# An antibody Fv against a conserved Nitratifractor protein

The surface covered here is a largely helical face of a conserved protein from Nitratifractor sp., mixing hydrophobic and polar side chains. Nothing was made or assayed; all structures and binding effects are predictions.

Target: MTKEKKEYTLSKQLLRSGTAIGALIAEAQYAQSKADFINKMYISLKEANESRYWIRLLTDCEYITENMSTSIYNDVEELIKMLTSSINTTKEKLHEK

Starting Fv: VH: QVQLQQSRAELARPGASVKMSCKASGYTFTDDRIQWVKQRPGQALEWIGYINLENGKTKNNQKFKDKATLTADKSSSTAYMQLSSLTSDDSAVYYCARDNLINMYWGQGTTLTVSS VL: DIVLTQSPAILSVTPGDSVSLSCRASQSVDNFLHWYQQRSHESPRLLITYANDLASGIPSRFSGNGSGTDFTLNINSVETEDFGMYFCQQTLDVPLTFGGGTKLEIK

A model of the two together, with the target as the first chain:
């Protein structure tokens, strides 16, 4: 398999992960309970973390430049931080009695 | 890599107190809470409580409210559990655990032996 | 407190058998139910989180299903490394209780 075919395959994986994240976050805005919200955001966090893995792989295999990798990686890191904070806050509220 | 390093085994006499530690290291995008779990030999896991490393807030199993005191040192990312008024029923392995929201990390356990 | 009842207490099988372990909650825990494996003299490790989500690094022969009050851990084609204790835990409500465990042992 050529480098170009391998890069195309890995780039499609990254696109799928990004689309799934957006859809799951939008779905969480309509959550019916704290438990439901946590579940939806947990799935989004998993997809965001998978995207970070693919960015590292593409960079390590030299399919994307360091500049492109840094830009995308920072965006994914910010998203992971926001998702983590939202989940933790909601978990804390879930157990408030 | 997330790691939980627990303090070494303890030998104590009835009526004493012990304080054990659980130091968290590694990645920072995790649940802020450290859970504590008791396991007597050959028995099931018992949930003791958790402490939030960021704000020090605790939730405790009522069964352990007079037995276990949970504290934390945010600057060292270390959770502590003090067990008081020890009896032979307190002889167990004590685990700490931390959820990184995608996986669960367990410490290696601290064995407490209470004997006269 | 939410009580988790695991059955059977002991399950004796031959490597290659497929088995199901049960965890029943005294009230609904939604999907806030997690499965752990504990081999002799080891710390527990997470197998399944949120009822059916396979944890990272866990072989695909493990699977979970259920919601509400009735949950199952499935092991397809048991391997010798799978013998040990299995616990469920609910995290919907404090105290975050565990089940009594199922011992999976060689027949």

Numbering is sequential within each chain, and residues not marked VH or VL are the target's. The parent is the best design so far.

## Mutant 1

VH tyrosine 27 to valine, VH leucine 101 to tyrosine and VL tyrosine 50 to lysine replace contacts with Arg52, the Leu45/Thr84/Ile87 patch and Tyr42, respectively. The mutant scores far below the parent. No reliable pose emerges; crowding of the patch is one possibility.

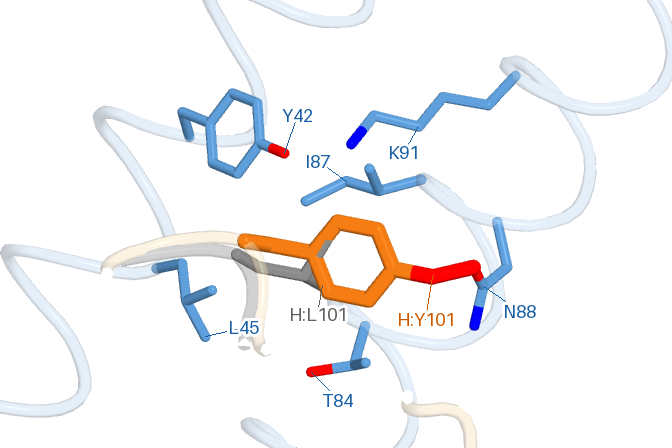
VH leucine 101 to tyrosine near Leu45, Thr84 and Ile87, with the old side chain gray, the new orange and the target blue. Only one of the repeated predictions is pictured each time, with dashes for its possible hydrogen bonds; the discussion ignores those that don't recur across predictions.

## Mutant 2

VH leucine 101 to tryptophan alters the same patch contact, while VL aspartate 53 to leucine replaces a hydrogen bond to Tyr42 and a salt bridge to Lys46. Together they are predicted to diminish binding sharply. The pose is uncertain, but excess bulk or lost charge pairing could be responsible.

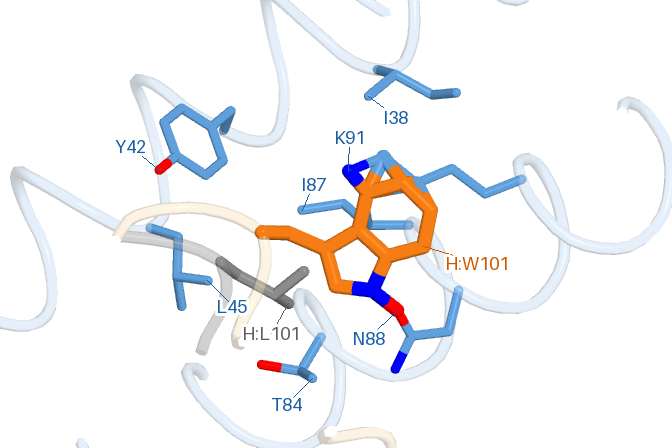
VH leucine 101 to tryptophan near Leu45, Thr84 and Ile87.

## Mutant 3

VH asparagine 52 to histidine and asparagine 55 to tyrosine change residues that graze and hydrogen-bond Glu92, respectively. VH isoleucine 102 to leucine changes one resting on Leu45 and Asn49. This combination scores below the parent, with no dependable pose to explain why.

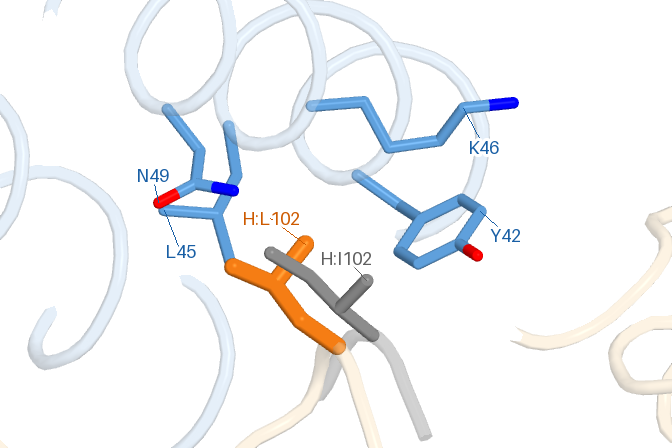
VH isoleucine 102 to leucine near Leu45 and Asn49.

## Mutant 4

VL asparagine 31 to proline, aspartate 53 to threonine and aspartate 93 to asparagine affect a hydrogen bond to Asn39, the Tyr42/Lys46 bonds and a glancing His95 contact. Predicted binding diminishes greatly. The pose is unresolved, though threonine cannot preserve a salt bridge.

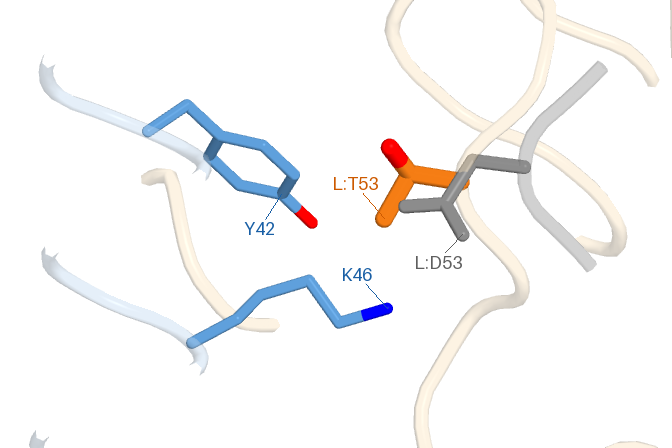
VL aspartate 53 to threonine beside Tyr42 and Lys46.

## Mutant 5

VH arginine 33 to methionine removes a His95 hydrogen bond and a positive charge beside Lys91. VH leucine 101 to isoleucine and VL leucine 96 to phenylalanine vary contacts with the Leu45 patch and His95. The mutant scores level with the parent, which stays. Both hydrophobic contacts persist, and VH Met33 meets Asn88 and Glu92. Reduced repulsion may offset lost hydrogen bonds.

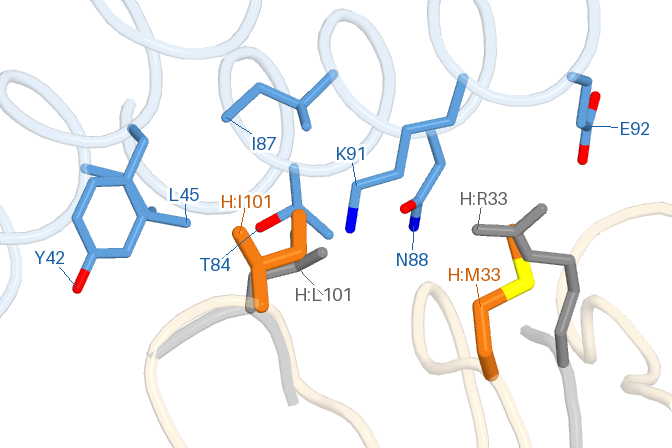
VH leucine 101 to isoleucine and arginine 33 to methionine near Ile87, Asn88 and Glu92.

## Mutant 6

VH threonine 30 to serine, VH asparagine 52 to threonine and VL phenylalanine 32 to valine change residues that bond to Asn88 through the backbone, graze Glu92 and cover Ala35 and Ile38, respectively. The result scores far below the parent. No pose is trustworthy, but valine may cover too little surface.

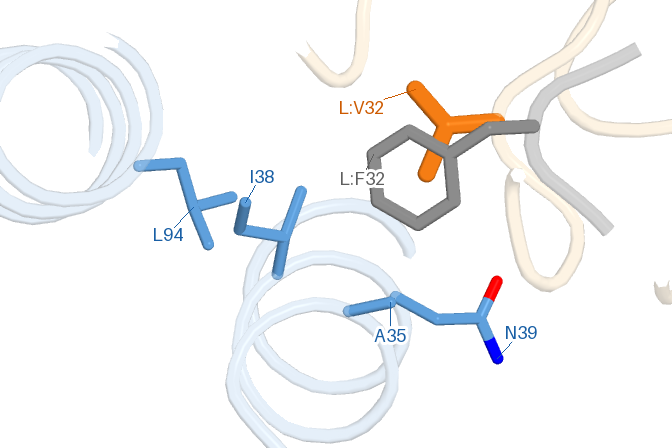
VL phenylalanine 32 to valine near Ala35 and Ile38.

## Mutant 7

VH aspartate 31 to glycine removes a salt bridge to Lys91. VL aspartate 93 to glycine and valine 94 to threonine alter residues touching His95. Predicted binding is essentially unchanged, and the parent stays. VH Gly31 bonds to Asn88 through its backbone and VL Thr94 still meets His95, suggesting the bridge is replaceable.

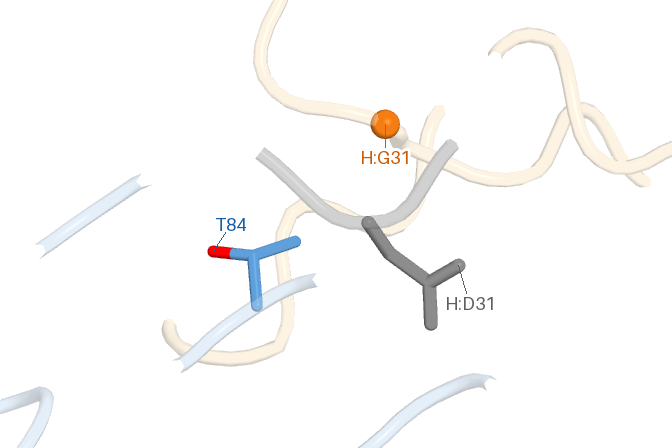
VH aspartate 31 to glycine near Thr84, with the old binder overlaid on the new pose.

## Mutant 8

VH phenylalanine 29 to tyrosine changes a ring against Glu77, Ile80 and Lys81. VH asparagine 55 to histidine and VL aspartate 93 to glutamate alter contacts with Glu92 and His95. The mutant ties with the parent, which is retained. Only VH His55 holds its contact, so the ring's packing appears dispensable.

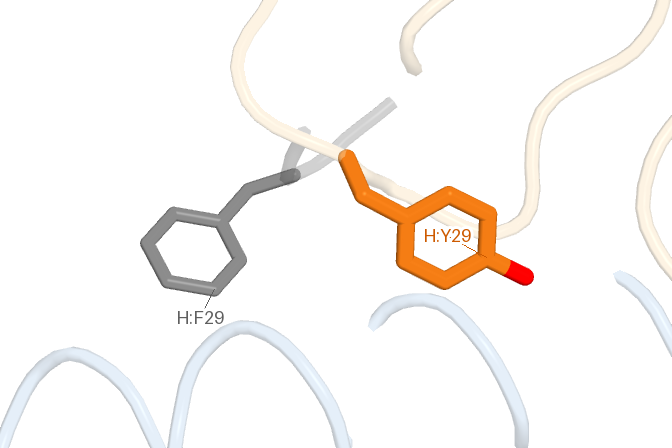
VH phenylalanine 29 to tyrosine, with the old binder overlaid on the new pose.

## Mutant 9

VH isoleucine 102 to leucine, at Leu45 and Asn49, now accompanies VL aspartate 30 to glutamate, which brushes Ala35. The pair is predicted to boost binding and becomes the parent. VH Leu102 additionally reaches Lys46, while VL Glu30 remains peripheral. Leucine's branching may fit better, with mutant 3's decline arising from its other substitutions.

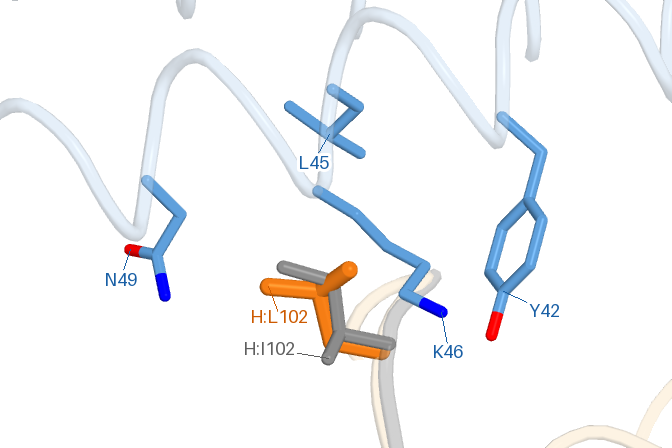
VH isoleucine 102 to leucine near Leu45, Lys46 and Asn49.

## Mutant 10

VH phenylalanine 29 to isoleucine, arginine 33 to leucine and asparagine 52 to arginine replace the ring on Ile80, the charge beside Lys91 and a faint Glu92 contact. The mutant scores above the parent and succeeds it. VH Arg52 forms a salt bridge with Glu92 and hydrogen-bonds Thr89 and the Ser85 backbone, while VH Leu33 meets Asn88. Relocating the positive charge probably helps, although VH Asp99 loses its Lys91 bridge.

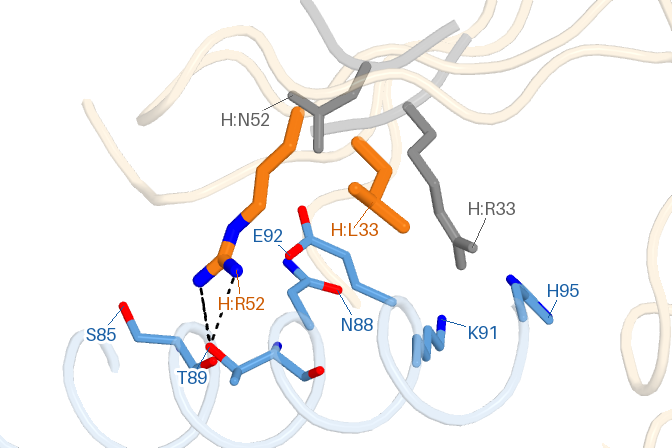
VH asparagine 52 to arginine and arginine 33 to leucine near Ser85, Asn88, Thr89 and Glu92.

## Mutant 11

VH aspartate 32 to asparagine and leucine 33 to phenylalanine change residues at Asn88, and VH leucine 101 to asparagine changes the Leu45 patch contact. Predicted to boost binding, all three are carried forward. VH Phe33 spans Asn88, Lys91 and Glu92. VH Asn101 keeps Ile87 and hydrogen-bonds Asn88 and Lys91, and the VH Asp99 bridge returns. An amide seems to suit the patch's polar rim.

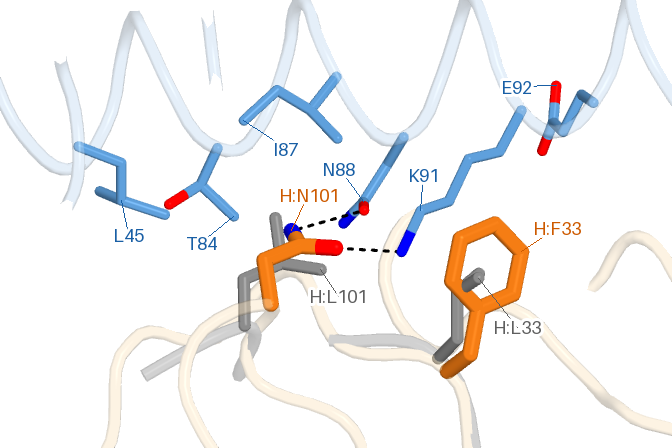
VH leucine 101 to asparagine and leucine 33 to phenylalanine near Ile87, Asn88 and Lys91.

## Mutant 12

VH phenylalanine 33 to leucine, VH tyrosine 50 to serine and VL phenylalanine 32 to isoleucine remove rings from Asn88/Lys91/Glu92, His95 and Ala35/Ile38/Leu94, respectively. A steep loss of binding is predicted. Both VH positions disengage and VL Ile32 retains only Ala35, suggesting too much packing is lost.

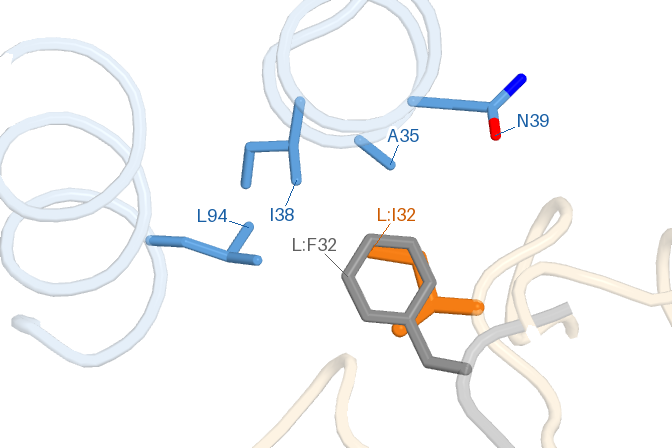
VL phenylalanine 32 to isoleucine near Ala35, Ile38 and Leu94.

## Mutant 13

VH aspartate 31 to isoleucine, arginine 52 to serine and leucine 102 to isoleucine affect hydrogen bonds to Asn88, the Glu92 network and packing on Leu45. This mutant falls far below the parent. The Fv shifts onto Trp54, Leu58, Cys61 and Tyr63, perhaps for lack of its polar anchors.

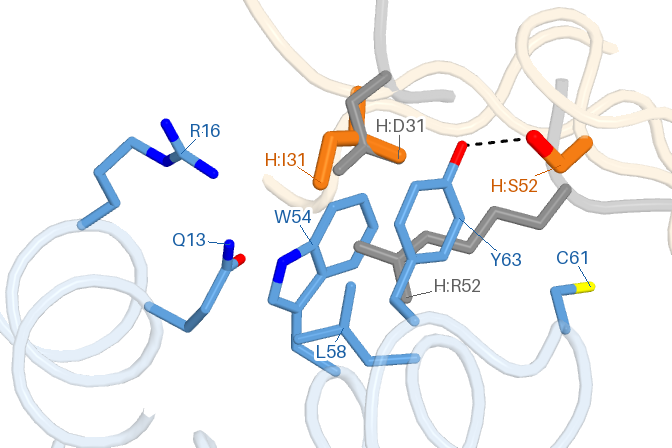
VH aspartate 31 to isoleucine and arginine 52 to serine near Trp54 and Tyr63, with the old binder overlaid on the new pose.

## Mutant 14

VH tyrosine 50 to threonine, VH lysine 59 to histidine and VL aspartate 93 to alanine all change residues touching His95. Predicted binding holds steady, so the parent remains. VH Thr50 disengages, but VH His59 bonds to the Glu92 backbone and VH Lys57 pairs with Glu96, possibly compensating.

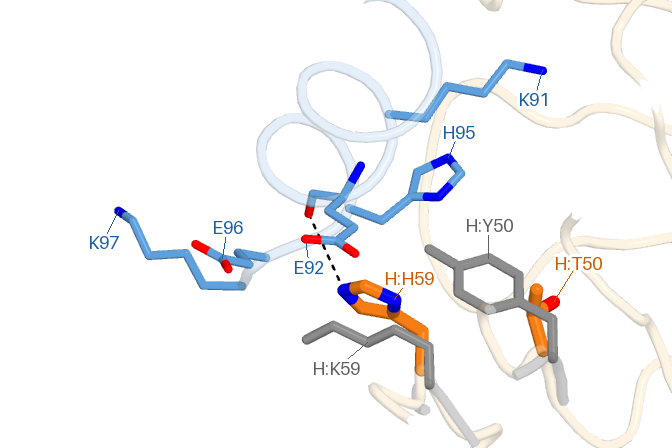
VH lysine 59 to histidine and tyrosine 50 to threonine near Glu92, His95 and Glu96.

## Mutant 15

VH arginine 52 to asparagine, VH asparagine 101 to serine and VL glutamate 30 to serine shorten residues at Glu92, Asn88/Lys91 and Ala35, respectively. The mutant scores far below the parent. VH Asn52 keeps only a Glu92 hydrogen bond and VH Ser101 merely skims its neighbours, so both probably lack reach.

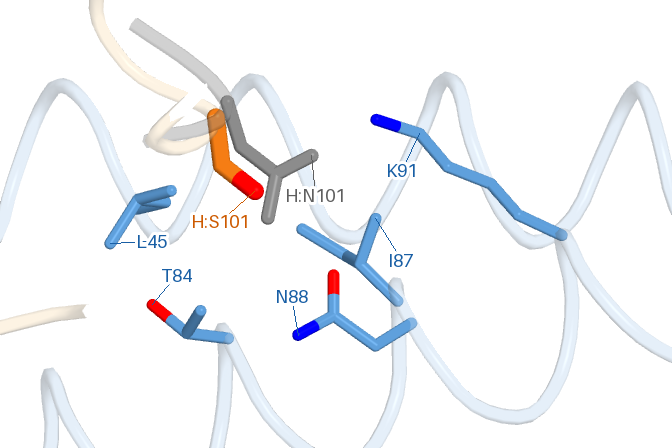
VH asparagine 101 to serine near Ile87, Asn88 and Lys91.

## What the predictions favor

Mutant 11 is the best design, scoring far above the start with a moderately confident interface.

Final Fv: VH: QVQLQQSRAELARPGASVKMSCKASGYTITDNFIQWVKQRPGQALEWIGYIRLENGKTKNNQKFKDKATLTADKSSSTAYMQLSSLTSDDSAVYYCARDNNLNMYWGQGTTLTVSS VL: DIVLTQSPAILSVTPGDSVSLSCRASQSVENFLHWYQQRSHESPRLLITYANDLASGIPSRFSGNGSGTDFTLNINSVETEDFGMYFCQQTLDVPLTFGGGTKLEIK

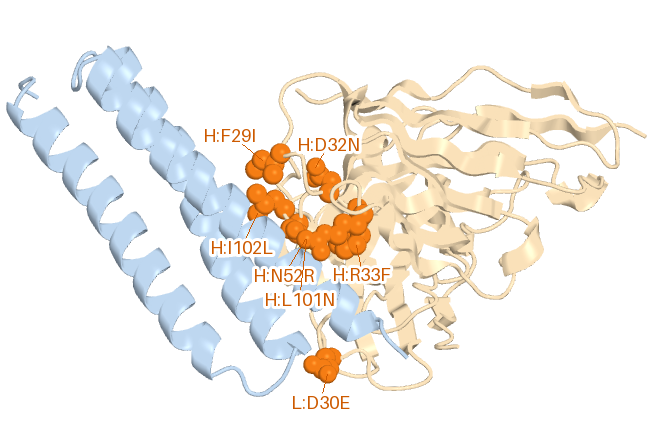
The final complex, with the target pale blue, the Fv pale orange and substituted side chains as orange spheres.

Since substitutions came in groups, individual preferences are inferred. Around Asn88, Lys91 and Glu92, the predictions favor arginine at VH 52, an amide at VH 101, an aromatic ring at VH 33 and aspartate at VH 99. Elsewhere they favor leucine at VH 102 against Leu45, aspartate at VL 53 against Lys46 and phenylalanine at VL 32 over Ile38. VH 29, VL 93 and several His95 contacts appear more tolerant.

The changes to avoid are large rings at VH 101, smaller residues at VL 32, loss of the acid at VL 53 and shortening of VH Arg52.